Side-chain changes at an antibody interface with a winged helix-turn-helix protein

The starting design is an antibody Fv that sits across the helices and an N-terminal loop of its target, an ArnR1-like winged helix-turn-helix domain-containing protein from Methanosarcinaceae. All structures and binding effects described here are computed, not measured.

Target sequence: MIHLGGINIKRRSKTDIAEEILKVAMNGANKTHIVNEANINFNIASRYLEMLNEKELIKHENGFFITTDKGKIFHGIAKELKL

Starting design: VH: EVQLVESGGGLVQPGGSLRLSCAASGFTLSDFRTNWVRQAPGKGLEWVGEIEAGNPSPTTHYAESVKGRFTISRDDSKNSLYLQMNSLKTEDTAVYYCAREKIDKSSDSDSDEDNVPWGQGTTVTVSS VL: DIVMTQTPLSLSVTPGQPASISCKSSQSLSLGPIFGFLNWVLQKPGQSPQRLIYEVSVRDSGVPDRFSGSGSGTDFTLKISRVEAEDVGVYYCMQENGVFTFGQGTKLEIK

Folding the sequences together gives this model.
């Protein structure tokens, strides 16, 4: 639970969530690891992973997700745009 | 079928309160970020606020124009989203829609359960 | 806070003729060549909004080929190659990377 007695967690855009997932998966991560580290629910993680895989930013091998070279480039761009 | 149905609109005086409902079917509402959007008569669409995915106490965010007066909540057992509107002003007169955030895939497929149409809306009139 | 600016705000078109609507955002909506969070939404008279185009250029299911979207960065366009009577309504560009923000709308009418 991230609600802290009236203190709201800063909203994350879709780009923010995608960037966080790509970061977690840089050296390989299973879905549970991604859910925990990116602080999203399982169904949302599944949708992002499907989208990222279709865009070739992440690949799925033997139960693990690994950020591609293209995904690393996107991650760098997304991180800079958080400004 | 996948749908969102808004209800609870009506006529209310300035300073009054009203609670809108949005019933979802065909998907689990708590799995997605969902939003209230409104449209004043003859005007464009304006975002009102959102509730994040997750349970049991998801975070909410609001447009500056309604912050402190409107509260979004969700009842997972009824798969329903609510908008509690207090201290209503004439400028709150609008049709209110609920809408679900969509995470789209790059795909040629035209069958996509992620394509949730906007509901019919519910009309709120704030008038003396 | 992203501001979306549409032009024109009103458009009167003879049936069978093309129409073009511009949308400019105050911040880039393209994150590299793959991501675009710009949508086009149509609200027909008396109806709720419906999405036509997502990710800048991808038509939703059931949207006719005469509708096309293009653009990148801050500058986006919706084109209708041959306007039909059923196309009347108000067209909005919107972005959904951040909180939903909408252009002012472009009212399309048949002349």
């Amino acid at each position: 639970m991230i609600h802290l007695g009236g203190i709201n967690i800063k909203r994350r855009s879709k780009t923010d969530i995608a960037e966080e997932i790509l970061k977690v998966a840089m050296n390989g991560a299973n879905k549970t690891h991604i859910v925990n580290e990116a602080n999203i629910n399982f169904n949302i993680a599944s949708r992002y992973l499907e989208m990222l895989n279709e865009k070739e930013l992440i690949k799925h091998e033997n139960g693990f997700f690994i950020t591609t070279d293209k995904g690393k480039i996107f991650h760098g761009i997304a991180k800079e745009l958080k400004l | 079928e996948v749908q969102l149905v808004e209800s609870g609109g009506g006529l209310v005086q300035p300073g009054g309160s009203l609670r809108l409902s949005c019933a979802a079917s065909g998907f689990t509402l708590s799995d997605f970020r969902t939003n209230w959007v409104r449209q004043a008569p003859g005007k464009g669409l304006e975002w009102v606020g959102e509730i994040e995915a997750g349970n049991p106490s998801p975070t909410t965010h609001y447009a500056e124009s309604v912050k402190g007066r409107f509260t979004i909540s969700r009842d997972d057992s009824k798969n329903s989203l609510y908008l509690q509107m207090n201290s209503l002003k004439t400028e709150d007169t609008a049709v209110y829609y609920c809408a679900r955030e969509k995470i789209d895939k790059s795909s040629d497929s035209d069958s996509d359960e992620d394509n949730v149409p906007w509901g019919q809306g519910t009309t709120v009139t704030v008038s003396s | 806070d992203i501001v979306m600016t549409q032009t024109p705000l009103s458009l009167s078109v003879t049936p069978g003729q093309p129409a073009s609507i511009s949308c400019k955002s105050s911040q880039s909506l393209s994150l590299g060549p793959i991501f675009g969070f710009l949508n086009w939404v149509l609200q027909k008279p008396g109806q709720s909004p419906q999405r036509l185009i997502y990710e800048v250029s991808v038509r939703d299911s059931g949207v006719p080929d005469r509708f096309s979207g293009s653009g990148s960065g801050t500058d986006f366009t919706l084109k209708i190659s041959r306007v039909e009577a059923e196309d009347v309504g108000v067209y909005y560009c919107m972005q959904e990377n951040g909180v939903f923000t909408f252009g002012q709308g472009t009212k399309l009418e048949i002349k």

Residues are numbered sequentially along each chain. Heavy-chain E50 pairs with target R11, and light-chain E96 with target K14. Heavy-chain F32 and I103 lie against target I44 and R47, while light-chain L31, I34 and F35 cover a largely nonpolar surface that includes target M51, L57 and F74. Each mutant is made from, and compared with, the best design so far, called the working design.

Heavy-chain R33D/K105L is a predicted loss. R33 had hydrogen-bonded to the backbone of target R12, and K105 had formed a salt bridge with target E50. Neither replacement offers the same chemistry, but the mutant cannot be placed reliably, so its contacts are unknown.

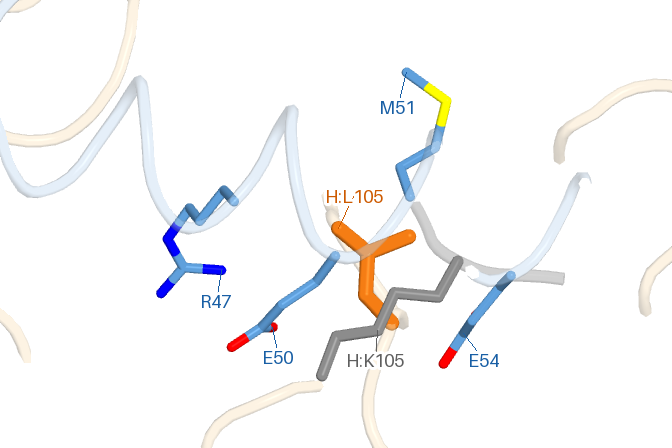
Heavy-chain K105L overlaid on the working design's pose, with the old side chain gray, the new one orange and target R47, E50, M51 and E54 blue. These views use one predicted model apiece and draw its polar contacts as dashes; the text goes by what most predictions agree on, which may be fewer bonds.

Heavy-chain E50Q with light-chain F35A is predicted to be damaging. Glutamine lacks the charge that paired with target R11, and alanine lacks the ring that lay among target A18, M51, K55, L57 and F74. No dependable complex emerges, and either mutation could be responsible.

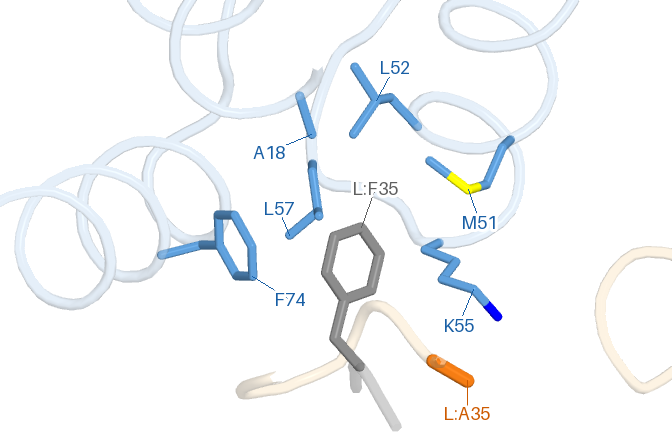
Light-chain F35A among target A18, M51, L52, K55, L57 and F74.

Heavy-chain K102E with light-chain G98S gives a large predicted gain and becomes the working design. E102 keeps the backbone hydrogen bond to target K14, S98 only grazes target R11 and S13, and heavy-chain D114 loses its salt bridge to target R47. These contacts do not explain the gain, although exchanging a positive charge for a negative one may suit this basic region of the target.

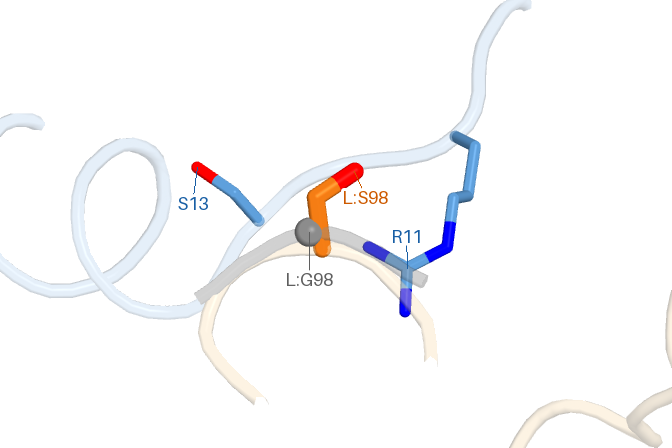
Light-chain G98S beside target R11 and S13.

Heavy-chain E52D with light-chain E96D is predicted to be advantageous, and both are carried forward. Each acid becomes one carbon shorter. D52 gives up marginal contact with target R11 and R12, while D96 stops packing against target K14 but retains the salt bridge. The charge pair evidently survives shortening, though the source of the gain is unclear.

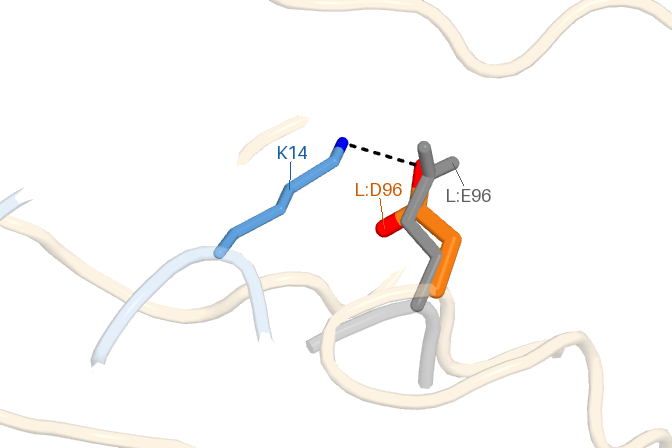
Light-chain E96D beside target K14.

Heavy-chain E101W/S107H brings a large predicted loss. E101 had rested against target K14, and S107 had brushed target E54. The mutant has no trustworthy placement; a bulky tryptophan may fit poorly where an acid lay beside lysine, but the histidine could also contribute.

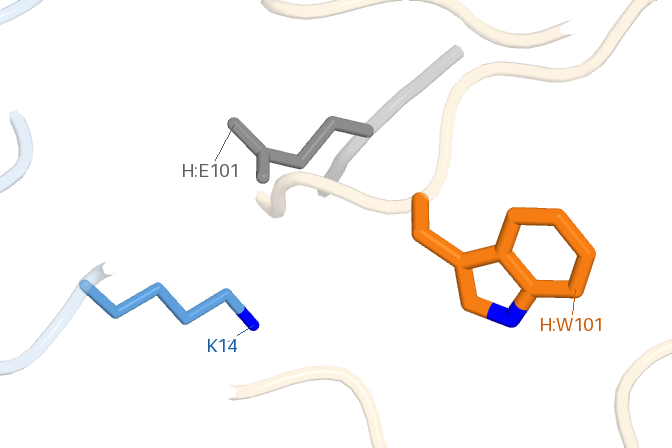
Heavy-chain E101W beside target K14.

Heavy-chain A53Y/R100Y is predicted to be strongly damaging. Y53 reaches target I44, whereas alanine had only skimmed target N41. Y100 removes a positive charge near target R47 but finds no stable partner, and heavy-chain S106 loses its backbone hydrogen bond to target E54. Added packing and less apparent repulsion are therefore not enough, perhaps because the CDR-H3 loop shifts.

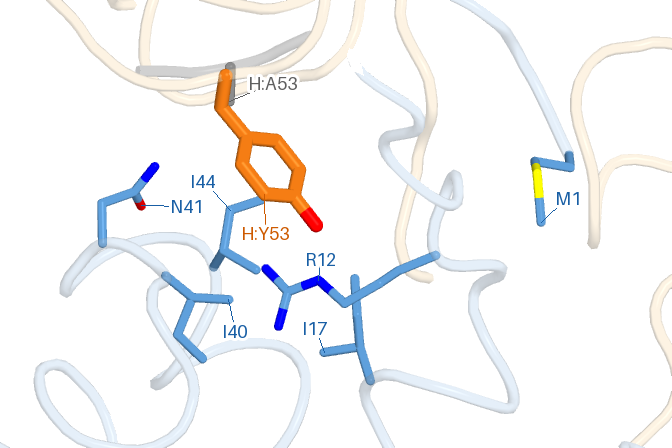
Heavy-chain A53Y near target R12, I17, I40, N41 and I44.

For heavy-chain D31T/R100E, the predicted loss is large. D31 had hydrogen-bonded to target N41 and N43. Glutamate at position 100 could in principle attract target R47, yet no reliable arrangement is found. Both mutants that replace R100 fare badly, which suggests a structural role for it, although neither isolates the change.

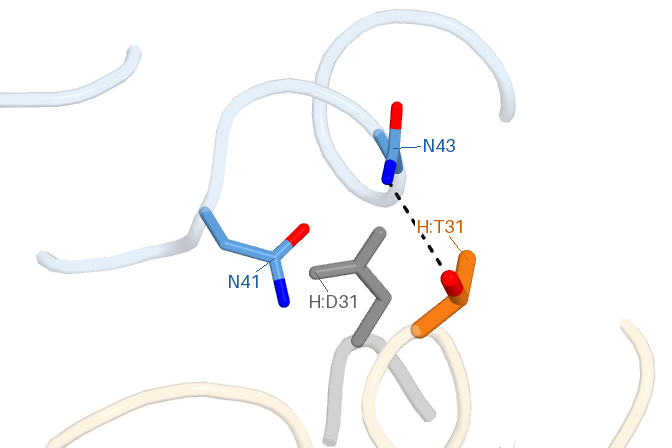
Heavy-chain D31T beside target N41 and N43.

Heavy-chain G54D with light-chain L31K is predicted to be tolerated, with no clear change, so the working design stands. Position 54 makes no lasting target contact in either form. L31 had touched target T15, A78 and L81, whereas lysine lies against target F74 and A78, probably using its hydrocarbon stem.

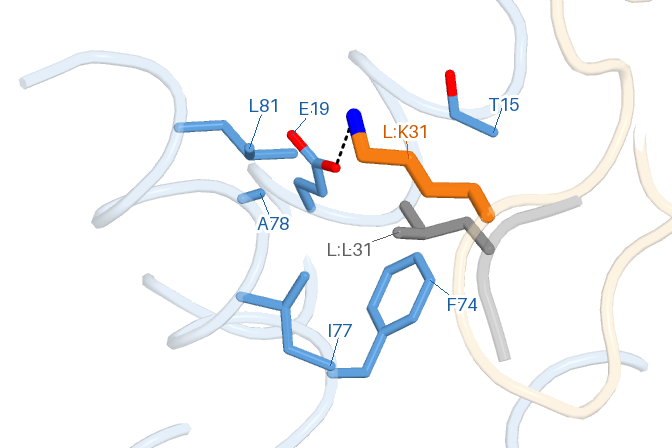
Light-chain L31K near target T15, E19, F74, I77, A78 and L81.

Heavy-chain R33E/K105S produces a large predicted loss. E33 turns a like-charge approach to target R11 into a salt bridge, but forfeits the hydrogen bond to the target R12 backbone. S105 still touches target E50, without lysine's salt bridge. The new charge pair apparently cannot make up for what is removed.

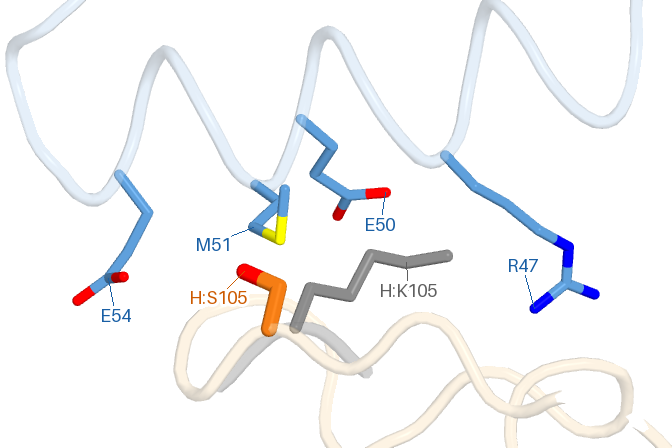
Heavy-chain K105S near target R47, E50, M51 and E54.

Heavy-chain R33Y/S57H is predicted to be severely damaging. Tyrosine packs against target R11 and I44, while position 57 remains without a steady partner. The bond to the target R12 backbone again disappears, as does the one from heavy-chain D31 to target N41. These losses may outweigh several new contacts, including a salt bridge from heavy-chain E101 to target R11.

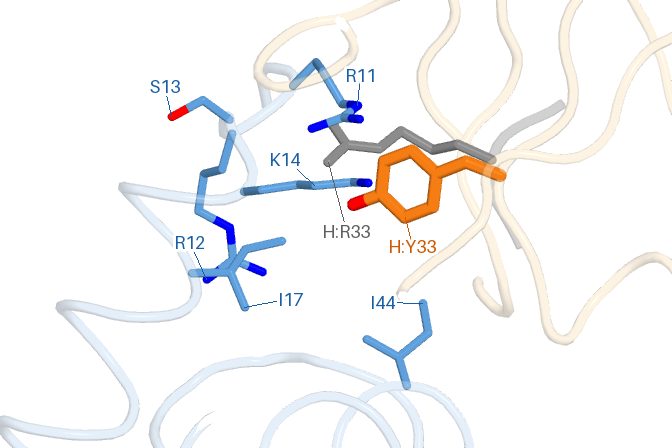
Heavy-chain R33Y among target R11, R12, S13, K14, I17 and I44.

Heavy-chain K105S with light-chain S98E is a predicted gain, and both enter the working design. S105 replaces the salt bridge to target E50 with a hydrogen bond and also touches target M51. E98 forms a salt bridge with target R11, which serine had scarcely reached, despite approaching the like charge of target D16. Since K105S is acceptable here, R33E is the likelier cause of the loss in heavy-chain R33E/K105S.

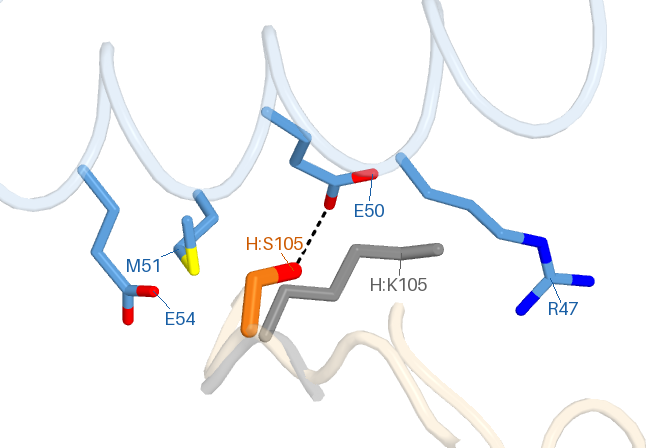
Heavy-chain K105S alongside target R47, E50, M51 and E54.

Heavy-chain D31Y with light-chain L31I is predicted to be damaging. Y31 preserves the backbone bond to target N41 but loses the hydrogen bond to target N43. The isoleucine stays on target F74, A78 and L81, exchanging target T15 for I77. The missing polar bond is a plausible cause, though the altered packing may also matter.

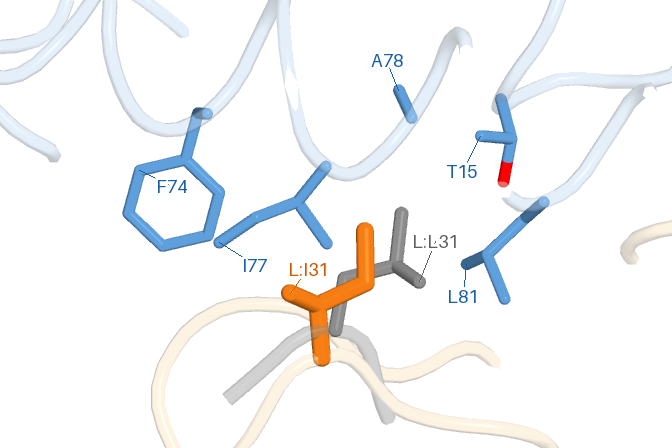
Light-chain L31I near target T15, F74, I77, A78 and L81.

Heavy-chain E50A/S105E leads to a large predicted loss. Alanine cannot maintain the salt bridge to target R11, and E105 puts an acid where serine had hydrogen-bonded to target E50. Both changes look electrostatically unfavorable, but there is no reliable model of the complex to confirm this.

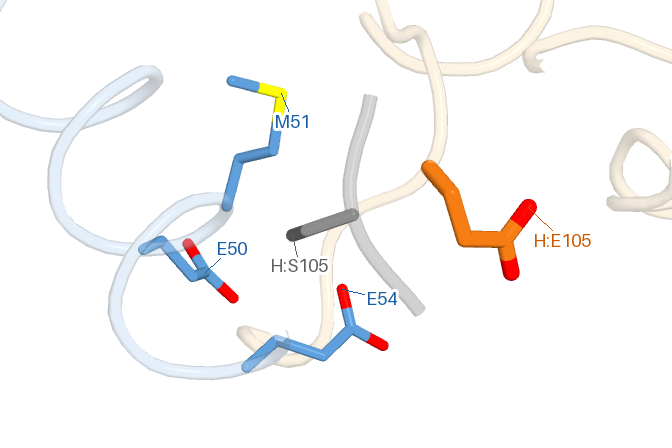
Heavy-chain S105E overlaid on the working design's pose, near target E50, M51 and E54.

Heavy-chain S106H with light-chain V99D is a predicted loss. H106 keeps the backbone hydrogen bond to target E54 but lacks the one made by serine's side chain. D99 replaces valine's packing on target R11 with a salt bridge, while light-chain E98 loses its own, suggesting that the adjacent acids compete for the arginine.

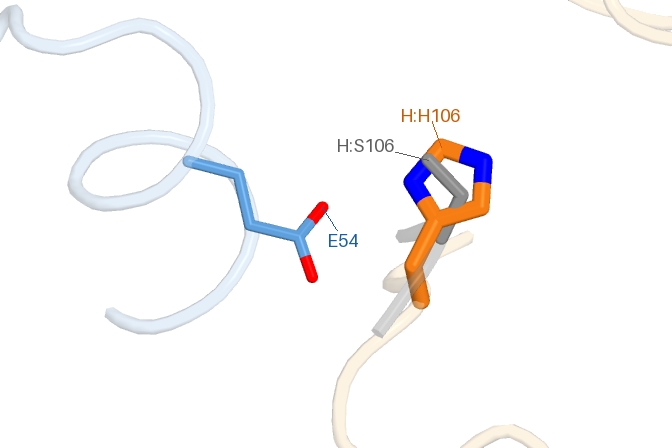
Heavy-chain S106H beside target E54.

Heavy-chain R33S with light-chain F35V is predicted to be highly damaging. Serine does not reach the target R12 backbone. Valine retains only target F74 from a patch in which phenylalanine also met A18, M51, L52, K55 and L57. Both side chains appear too short for these roles.

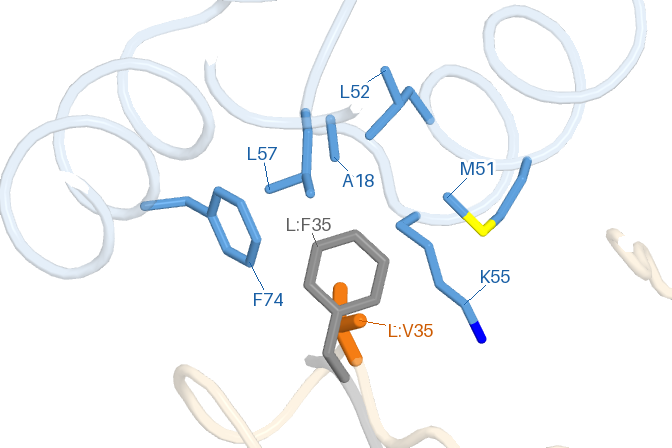
Light-chain F35V among target A18, M51, L52, K55, L57 and F74.

Heavy-chain S105E with light-chain N97L causes a large predicted loss. E105 still packs against target E50 and M51, but a like-charge encounter replaces the hydrogen bond. N97 had hydrogen-bonded to target R11, K14 and T15 through its backbone and side chain, whereas leucine, which has no side-chain amide, only brushes that segment.

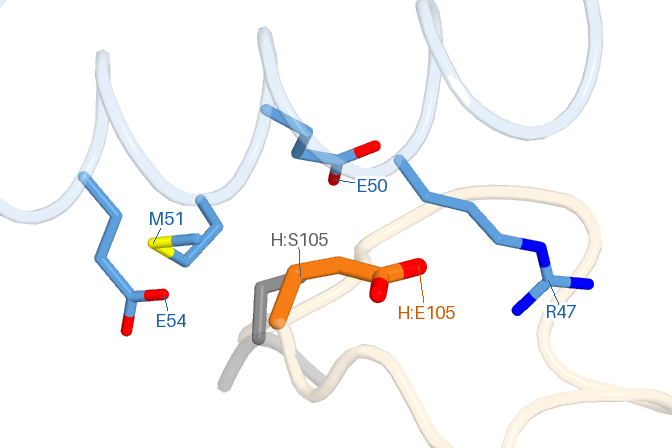
Heavy-chain S105E near target R47, E50, M51 and E54.

The best design overall carries heavy-chain E52D/K102E/K105S and light-chain E96D/G98E. It shows a large predicted gain over the start, with a confidently modelled interface.

Final design: VH: EVQLVESGGGLVQPGGSLRLSCAASGFTLSDFRTNWVRQAPGKGLEWVGEIDAGNPSPTTHYAESVKGRFTISRDDSKNSLYLQMNSLKTEDTAVYYCAREEIDSSSDSDSDEDNVPWGQGTTVTVSS VL: DIVMTQTPLSLSVTPGQPASISCKSSQSLSLGPIFGFLNWVLQKPGQSPQRLIYEVSVRDSGVPDRFSGSGSGTDFTLKISRVEAEDVGVYYCMQDNEVFTFGQGTKLEIK

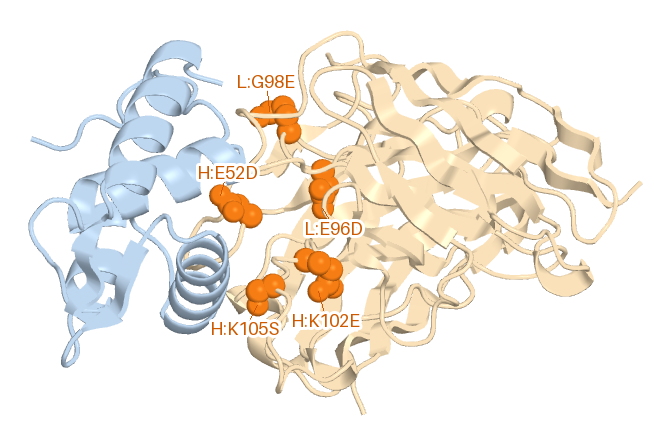
The final complex, with the target pale blue, the binder pale orange and side chains that differ from the start as orange spheres.

Because the mutations come in pairs, preferences at single positions remain inferences. The predictions favor acids around target R11 and K14, at heavy-chain 50, 101 and 102 and light-chain 96 and 98. They also favor hydrogen bonds to the target backbone from heavy-chain R33 and light-chain N97, and to target N43 from heavy-chain D31. The nonpolar patch around target M51 and F74 appears to need a large ring at light-chain 35, with more latitude at light-chain 31. Small polar serines at heavy-chain 105 and 106 suit target E50 and E54. Heavy-chain F32 and I103 supply further packing, although neither is varied.

The predictions disfavor shrinking light-chain F35, making light-chain N97 nonpolar, placing an acid at heavy-chain 105, or adding one at light-chain 99 beside E98. They also argue against replacing heavy-chain R33 or R100 merely because each lies near a target arginine, since every mutant that replaces either is a predicted loss.